How does an antibody grip a surface where acidic side chains sit beside greasy ones? Nonpolar patches favor being covered, while carboxylates are costly to remove from water unless they find a polar partner. This is the problem posed by a largely helical site on Lmo2424, a protein from Listeria.

Target sequence: MRTAQKKGEDFVVFFFTPMCGSCQIASRLVDVVIEADGIQTEVAKVNLNYVPDIAQSLEITSVPALVKFKNGQPADLSYQLHDATAIFEFLYSE

Starting antibody Fv: VH: EVQLVESGGGVVQPGGSLRLSCVASGFTFSGFHANWVRQAPGKGLEWVAFVSKDGSEKYYAESVRGRFTISRDDSKNTVFLQMDSLRPEDTAIYYCAKSIRLRRYGYPTNLIIHWGQGTLVTVSS VL: QSALTQPASVSGSPGQSITISCTGTTSDFGENTYVSWYQQHPGKAPKAIIFDRLPLDSGISNRFSGSKFGNTASLTISGLQAEDEADYYCAASASSEPALFGGGTKVTVL

The two are predicted to dock like this:
């Protein structure tokens, strides 16, 4: 994650914690959606407990969360990870 | 709050025509493929037609090929099914359904993720 | 008629596990073919519940799971409950048929 930010790349991060049941479901939905036609976005999965400074700076208040980065900078945030449609729309929107 | 709302069903004589509509809301319609799936009374599900998100691919079940035409108008978030030369065996509830298409190891899979509530078509004299 | 074969009915008592089979020909089911499962309660539209082995949203109980061996996919419902009484359909994709449904299985909770 930090390396991709330094290179100014476009990517998405999925934030989770290990004891989060809804994160497990959301993580598997992300795995399905990234294989869909029209999705070319790379998604990294990050345990939020290891990056508290990033959690604070991004103002992440809940997991699971998706954060979209453009040119290495945070551009969008979503907590709407309850089904494949919601995740697809977040990733599809460029 | 994904919604797909079908309309245009009704009673029609054999040889007649109907046009079904499906209005989408609560999602970015242009990102998804569209399907019509029907269910005759007391029977199972039968896929009828597919149109890709960009409209470039259309597929039809053999039972309806040449009689039914699927189309989409993304400016109105609407999918259509034009049904011509209707037969009694076309009597069914017609569902609109949205899908994504997954590629894994080269074999595409059409995953239907949401269904409308359906509209009834009855072909009877 | 259907290229995917399901039993017409399966029944079980509350708390039991049941399995619904979905068998296709080799041309319908390869090693890389994914199967989806749909639940339909009486008078209602179908609802997608399982893709491959996994629930499709957070509202689907983890009592539902899928598997596939050879040309047979299976849907397993553990801890059977009254609300599981419904019709269940498997589906797969073929090159010219984006959705190929099984004939459906009625699940009865005794």
């Amino acid at each position: 994650m930090r390396t991709a930010q330094k290179k100014g790349e476009d990517f998405v991060v999925f934030f989770f914690t290990p004891m989060c049941g809804s994160c497990q479901i959301a993580s598997r939905l992300v795995d399905v959606v990234i294989e869909a036609d029209g999705i070319q976005t790379e998604v990294a999965k990050v345990n939020l407990n290891y990056v508290p400074d990033i959690a604070q700076s991004l103002e992440i208040t809940s997991v699971p969360a998706l954060v979209k980065f453009k040119n290495g900078q945070p551009a969008d945030l979503s907590y709407q990870l309850h089904d494949a449609t919601a995740i697809f729309e977040f990733l599809y929107s460029e | 709050e994904v919604q797909l709302v079908e309309s245009g069903g009704g009673v029609v004589q054999p040889g007649g025509s109907l046009r079904l509509s499906c209005v989408a809301s609560g999602f970015t319609f242009s990102g998804f493929h569209a399907n019509w799936v029907r269910q005759a009374p007391g029977k199972g599900l039968e896929w009828v037609a597919f149109v890709s998100k960009d409209g470039s691919e259309k597929y039809y079940a053999e039972s309806v090929r040449g009689r039914f035409t699927i189309s989409r108008d993304d400016s109105k978030n609407t999918v259509f099914l034009q049904m011509d030369s209707l037969r009694p065996e076309d009597t069914a509830i017609y569902y609109c359904a949205k899908s994504i298409r997954l590629r894994r190891y080269g074999y595409p899979t059409n995953l239907i993720i949401h269904w409308g509530q359906g509209t009834l078509v009855t072909v009877s004299s | 008629q259907s290229a995917l074969t399901q039993p017409a009915s399966v029944s079980g008592s509350p708390g039991q596990s049941i399995t619904i089979s979905c068998t296709g020909t080799t041309s319908d089911f390869g090693e890389n073919t994914y199967v989806s499962w749909y639940q339909q309660h009486p008078g209602k539209a179908p609802k997608a519940i399982i893709f491959d082995r996994l629930p499709l949203d957070s509202g689907i109980s983890n009592r539902f799971s899928g598997s596939k061996f050879g040309n047979t996919a299976s849907l397993t419902i553990s801890g059977l409950q009254a609300e599981d009484e419904a019709d269940y359909y498997c589906a797969a994709s073929a090159s010219s048929e984006p959705a190929l449904f099984g004939g459906g299985t009625k699940v009865t909770v005794l």

Numbering runs sequentially along each chain. Antibody residues are marked heavy or light, and all others belong to the target. Every structure and every shift in binding described here comes from computation, and none has been checked by measurement.

At the start, heavy CDR-H3 lies along target Val32, Glu35, Ala36 and Asp37. Heavy CDR-H1 meets Phe88 and Glu89, and light CDR-L2 reaches Arg28, His82 and Asp83. Each trial modifies the running best and is compared with it.

## Trial 1

Q: What happens with light D57H + S96G?

A: Predicted binding is essentially unchanged, so the starting design stays. In CDR-L2, light His57 rests against target Asp83 just as the aspartate did, and removing an acid from beside another acid brings no evident benefit. Light position 96, in CDR-L3, has no lasting contact in either form.

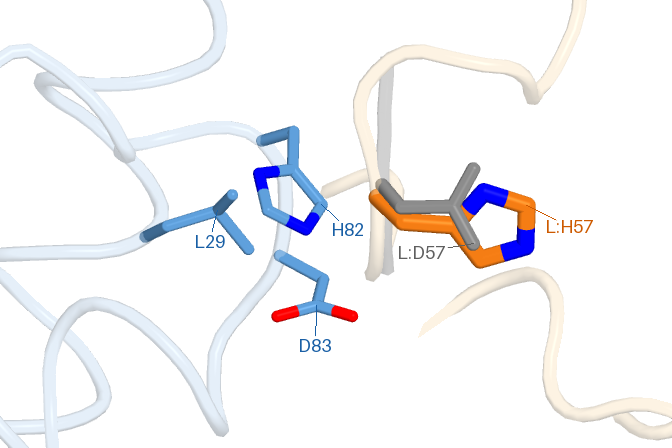
Light D57H near target Leu29, His82 and Asp83, with the old side chain gray, the new one orange and target residues blue. The close-ups each come from a single predicted structure, whose polar contacts are dashed; only those that persist from model to model count as bonds in the text.

## Trial 2

Q: What does heavy G31K do in CDR-H1?

A: The variant is predicted to bind more tightly and becomes the running best. Glycine, lacking a side chain, only grazes target Phe88 and Tyr92, whereas heavy Lys31 lies against Tyr92. Lysine's long hydrocarbon stem can cover an aromatic ring while its charged tip stays in water, which may explain the gain.

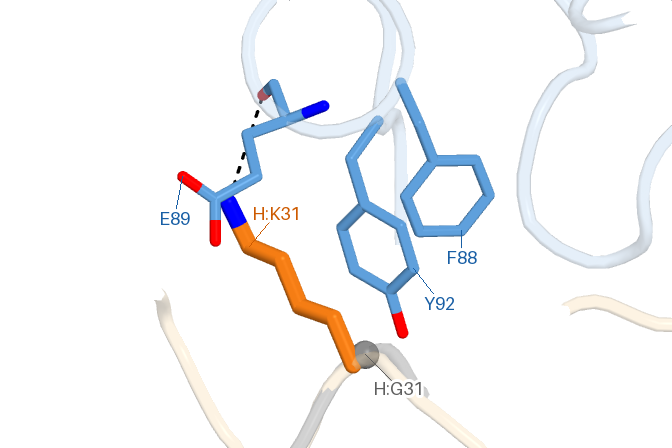
Heavy G31K with target Phe88, Glu89 and Tyr92.

## Trial 3

Q: How does heavy F27T + K31R fare in the same loop?

A: This pair is predicted to bind more weakly and is dropped. Heavy Thr27 hydrogen-bonds to target Glu89, which the phenylalanine only brushed. Heavy Arg31 keeps the Tyr92 contact, reaches Phe88 and forms a salt bridge with Glu89.

However, the backbone hydrogen bond from heavy Thr28 to Glu89 disappears, as does the bond from heavy Lys98 to Thr85. The new contacts may come at the price of a shifted loop, though neither replacement can be singled out.

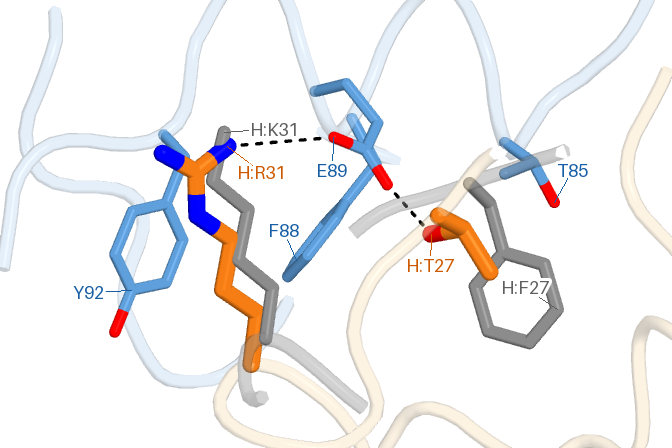
Heavy K31R and F27T with target Thr85, Phe88, Glu89 and Tyr92.

## Trial 4

Q: What follows from heavy F32Q, also in CDR-H1?

A: Binding is predicted to weaken, and phenylalanine stays. Its ring spans target Thr85, Phe88 and Glu89, while glutamine retains only Phe88. Heavy Lys31 also moves against Phe88, without making up the difference. A broad, flat side chain probably covers this helix face better than a flexible polar one.

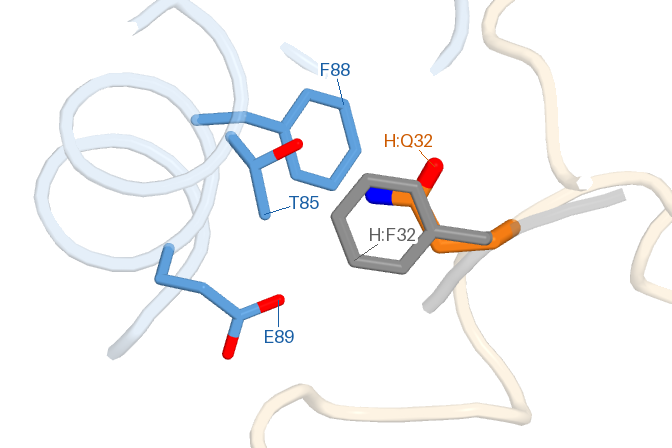
Heavy F32Q with target Thr85, Phe88 and Glu89.

## Trial 5

Q: What is the effect of heavy R101E + light S58P?

A: The design is predicted to bind more weakly, so neither is kept. In CDR-H3, heavy Glu101 preserves the backbone hydrogen bond to target Asp37 but trades a salt bridge for like charges close together. Light Pro58 still touches His82, but serine's hydrogen bonds to that residue are gone; proline has neither a backbone NH nor a hydroxyl. Either loss could matter, and a new salt bridge from heavy Lys53 to Asp37 does not rescue the pair.

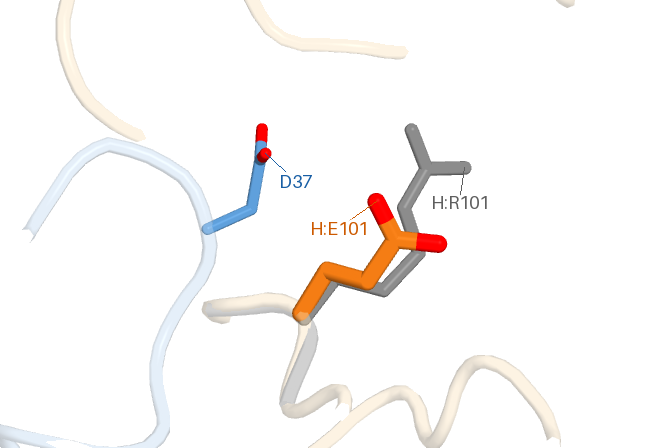
Heavy R101E with target Asp37.

## Trial 6

Q: Where does heavy I113L + light N32Y lead?

A: Tighter binding is predicted, and both replacements join heavy Lys31 in the running best. Heavy Leu113, in CDR-H3, sits against target Ala84 as isoleucine did. Light position 32, in CDR-L1, makes no persistent target contact before or after. The contacts do not explain the gain, and neither replacement can claim it alone.

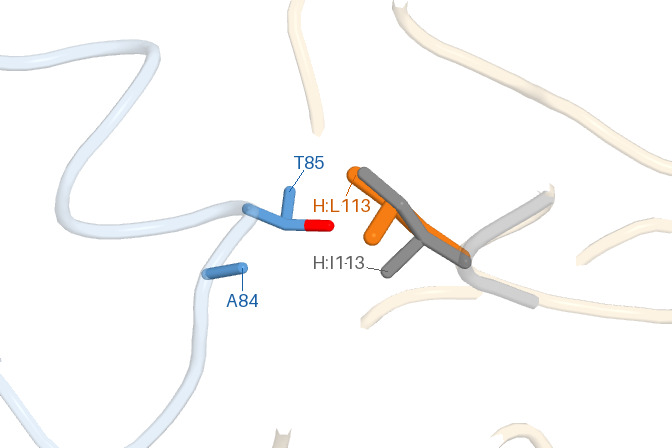
Heavy I113L with target Ala84 and Thr85.

## Trial 7

Q: What about light S96N in CDR-L3?

A: Predicted binding stays about level, and serine remains. Neither serine nor asparagine holds on to the target, so this exchange of small polar groups probably goes unfelt at the interface.

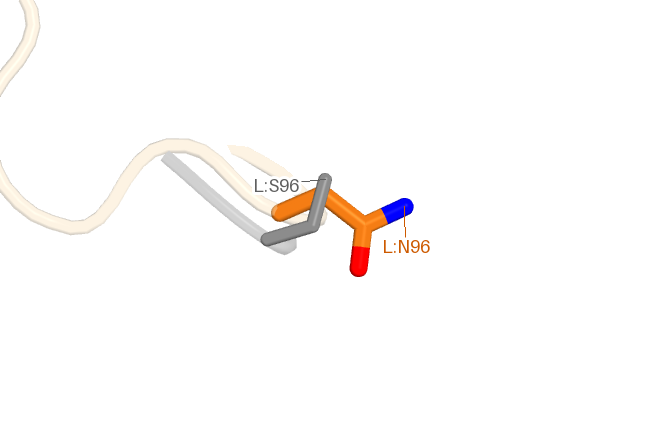
Light S96N, with no target residue near enough to draw.

## Trial 8

Q: How does heavy L102T + light D57P compare?

A: It is predicted to bind more weakly and is set aside. Heavy Leu102, in CDR-H3, covers target Val32, Glu35 and Ala36, while threonine here retains only Glu35. Light Asp57 skims Leu29, His82 and Asp83, whereas proline presses against Ile25, Leu29 and His82. Lost nonpolar cover or a constrained CDR-L2 backbone could be responsible.

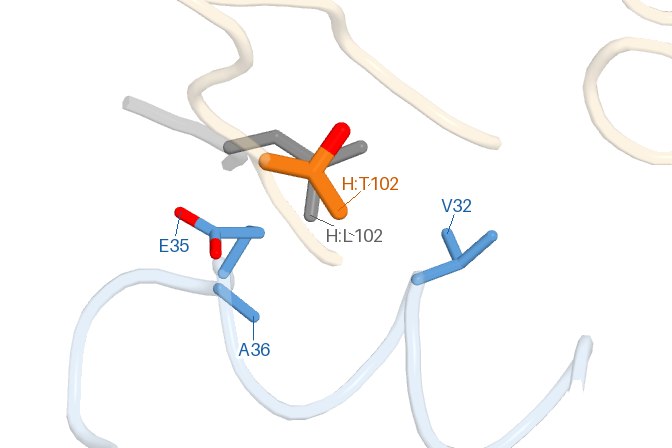
Heavy L102T with target Val32, Glu35 and Ala36.

## Trial 9

Q: And what does heavy L102T do alone?

A: The prediction shows no real change, and leucine stays. This time heavy Thr102 touches target Val32 and Ala36 and hydrogen-bonds to the Val32 backbone, perhaps compensating for its smaller size. Heavy His33 also gains a hydrogen bond to Asp37. The previous trial's loss therefore seems to come from light Pro57 or from the combination.

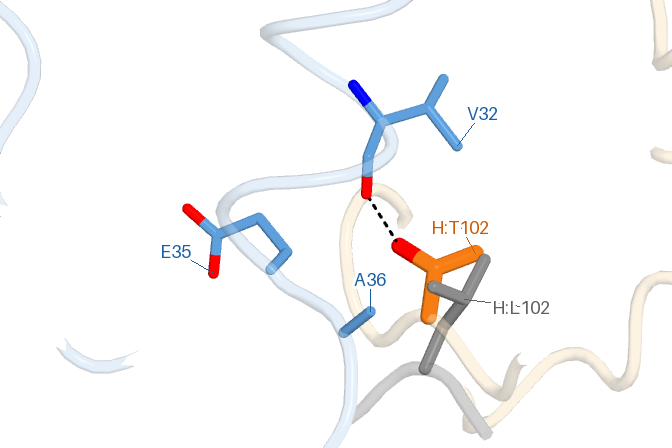
Heavy L102T, made alone, with target Val32, Glu35 and Ala36.

## Trial 10

Q: What comes of heavy R103H + light S58K?

A: The pair is predicted to bind about as tightly as the running best and is not adopted. In CDR-H3, heavy His103 keeps the backbone bond to target Glu35 and replaces arginine's salt bridge to Asp37 with a hydrogen bond. Light Lys58 gives up serine's bonds to His82 and only brushes Ser22 and Ile25. Those bonds appear dispensable here, which points tentatively to the charge reversal, or to proline itself, in trial 5.

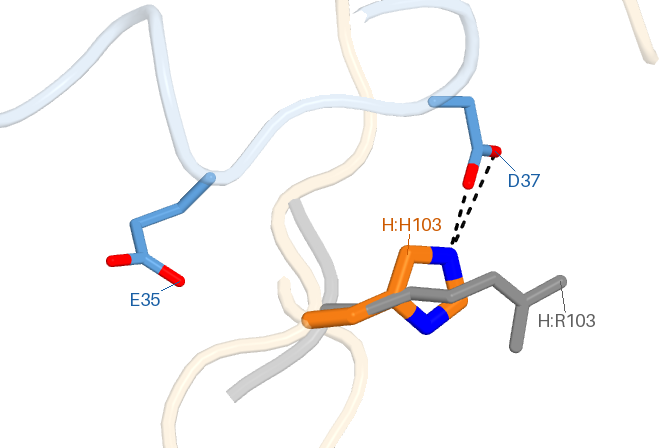
Heavy R103H with target Glu35 and Asp37.

## Trial 11

Q: What does light S95G do in CDR-L3?

A: No clear shift in binding is predicted, so serine is retained. Neither residue engages the target consistently, and any flexibility that glycine adds seems to matter little.

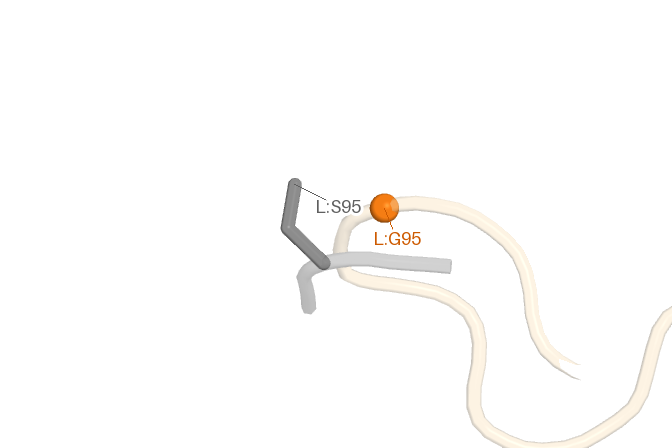
Light S95G, with no target residue within drawing range.

## Trial 12

Q: How does the design respond to heavy L102P + light P55Q?

A: Predicted binding holds roughly steady, and the running best stands. Heavy Pro102 keeps target Val32 and Glu35 but loses Ala36, and neighboring heavy Arg101 loses its backbone bond to Asp37. In CDR-L2, light Pro55 grazes Arg28 and Leu29, while glutamine grazes Ile25 and Leu29. Unless the replacements offset each other, both positions have some latitude.

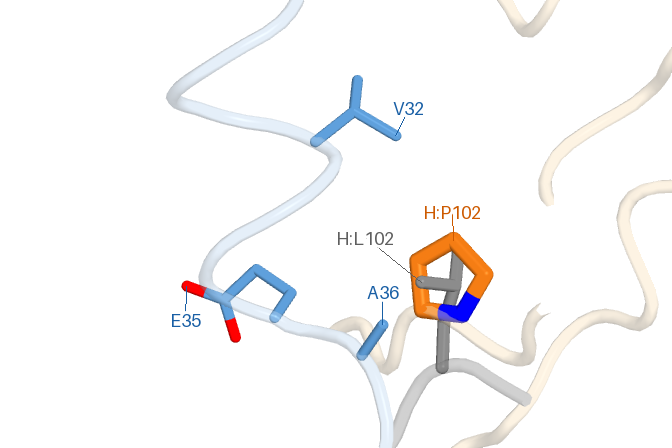
Heavy L102P with target Val32, Glu35 and Ala36.

## Trial 13

Q: What happens with heavy T28K + L113V?

A: This variant is predicted to bind far more weakly and is discarded. Heavy Lys28, in CDR-H1, keeps the backbone bond to target Glu89 but loses threonine's side-chain bond, and forms no salt bridge despite its charge. The shorter heavy Val113 leaves Ala84 and only skims Thr85. Hydrogen bonds from heavy Lys53 to Tyr92 and heavy Lys98 to Thr85 also vanish. The pair may loosen the hold along this whole helix, though each replacement's share is unknown.

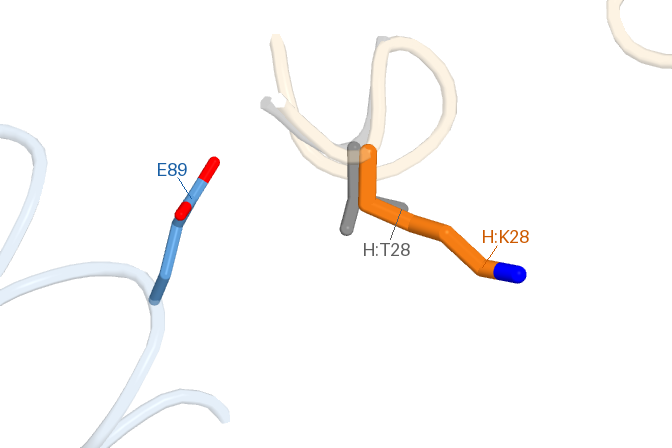
Heavy T28K with target Glu89.

## Trial 14

Q: What does light D57H do by itself on the current design?

A: As in trial 1, binding is predicted to stay much the same, and aspartate remains. Histidine settles against target Asp83, where aspartate makes only glancing contact. Heavy Thr28 loses its side-chain bond to Glu89, suggesting that this bond alone does not account for the previous trial's drop.

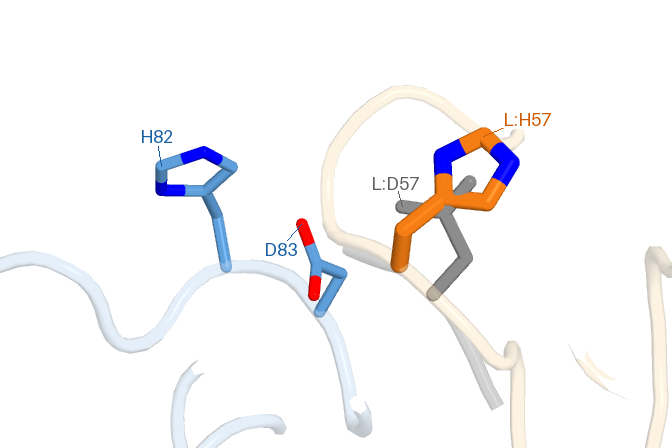
Light D57H with target His82 and Asp83.

## Trial 15

Q: What is the result of heavy F27V + L102M?

A: Much weaker binding is predicted, and neither is carried forward. Heavy Val27 brushes target Thr85 and Glu89 as phenylalanine did, and heavy Met102 covers Val32, Glu35 and Ala36 as leucine did. Elsewhere, heavy Thr28 loses its side-chain bond to Glu89, and heavy Lys53 its bond to Tyr92.

Both trials that remove heavy Phe27 lose predicted binding, so its ring may support CDR-H1 from within. It is never replaced alone, however, and methionine could contribute.

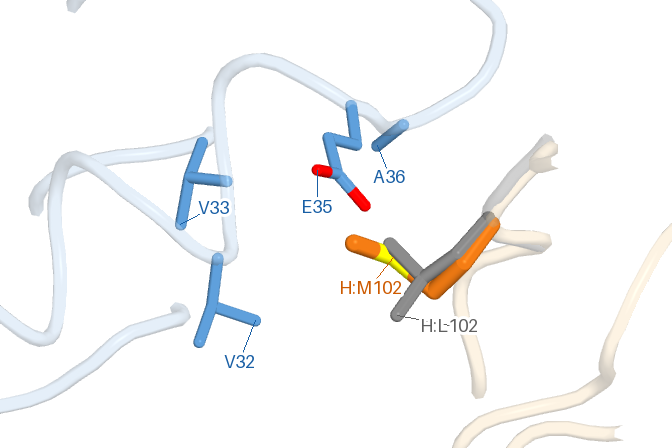
Heavy L102M with target Val32, Val33, Glu35 and Ala36.

## Trial 16

Q: What does heavy L111I do in CDR-H3?

A: It is predicted to bind about equally well, and leucine stays. Both isomers only graze target Val32, so their branching probably matters little. Heavy His33 gains a hydrogen bond to Asp37, while heavy Thr28 loses its side-chain bond to Glu89.

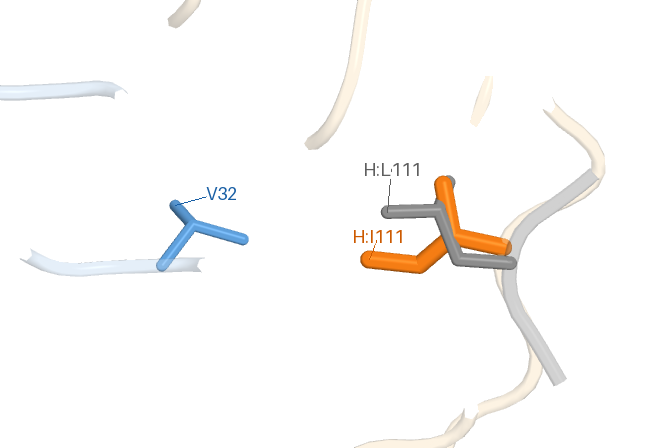
Heavy L111I with target Val32.

## What this target favors

The overall best comes from trial 6 and carries heavy G31K + I113L and light N32Y. It is predicted to bind far more tightly than the start, with moderate confidence in the modelled interface.

Final antibody Fv: VH: EVQLVESGGGVVQPGGSLRLSCVASGFTFSKFHANWVRQAPGKGLEWVAFVSKDGSEKYYAESVRGRFTISRDDSKNTVFLQMDSLRPEDTAIYYCAKSIRLRRYGYPTNLILHWGQGTLVTVSS VL: QSALTQPASVSGSPGQSITISCTGTTSDFGEYTYVSWYQQHPGKAPKAIIFDRLPLDSGISNRFSGSKFGNTASLTISGLQAEDEADYYCAASASSEPALFGGGTKVTVL

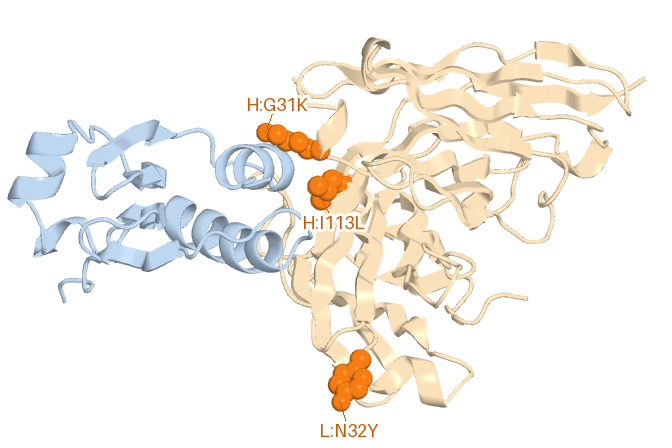
The final complex, with the target pale blue, the antibody pale orange and side chains that differ from the start shown as orange spheres.

The predictions favor thorough cover of the target surface from Ala84 to Tyr92. The clearest evidence supports an aromatic ring at heavy 32, across Thr85, Phe88 and Glu89, and lysine's long side chain at heavy 31, against Tyr92. Paired trials suggest keeping heavy Phe27, Thr28 and Leu113, along with light Tyr32. The hydrogen bonds from heavy Lys98 to Thr85 and heavy Lys53 to Tyr92 also look worth preserving, since their loss accompanies weaker predicted binding.

At the acidic Glu35 and Asp37, the models favor backbone hydrogen bonds from CDR-H3 and positive or hydrogen-bonding side chains at heavy 101 and 103. Between them, heavy 102 covers Val32 and Ala36, with leucine or threonine serving about equally. Light CDR-L2 holds the edge around His82, while the replacements tried at light 95 and 96 make little difference.

The predictions argue against glutamine at heavy 32 and, less directly, against an acid facing Asp37, smaller residues at heavy 27 or 113, and proline at light 57 or 58. They favor a new contact that leaves the surrounding hold intact over one that displaces existing bonds.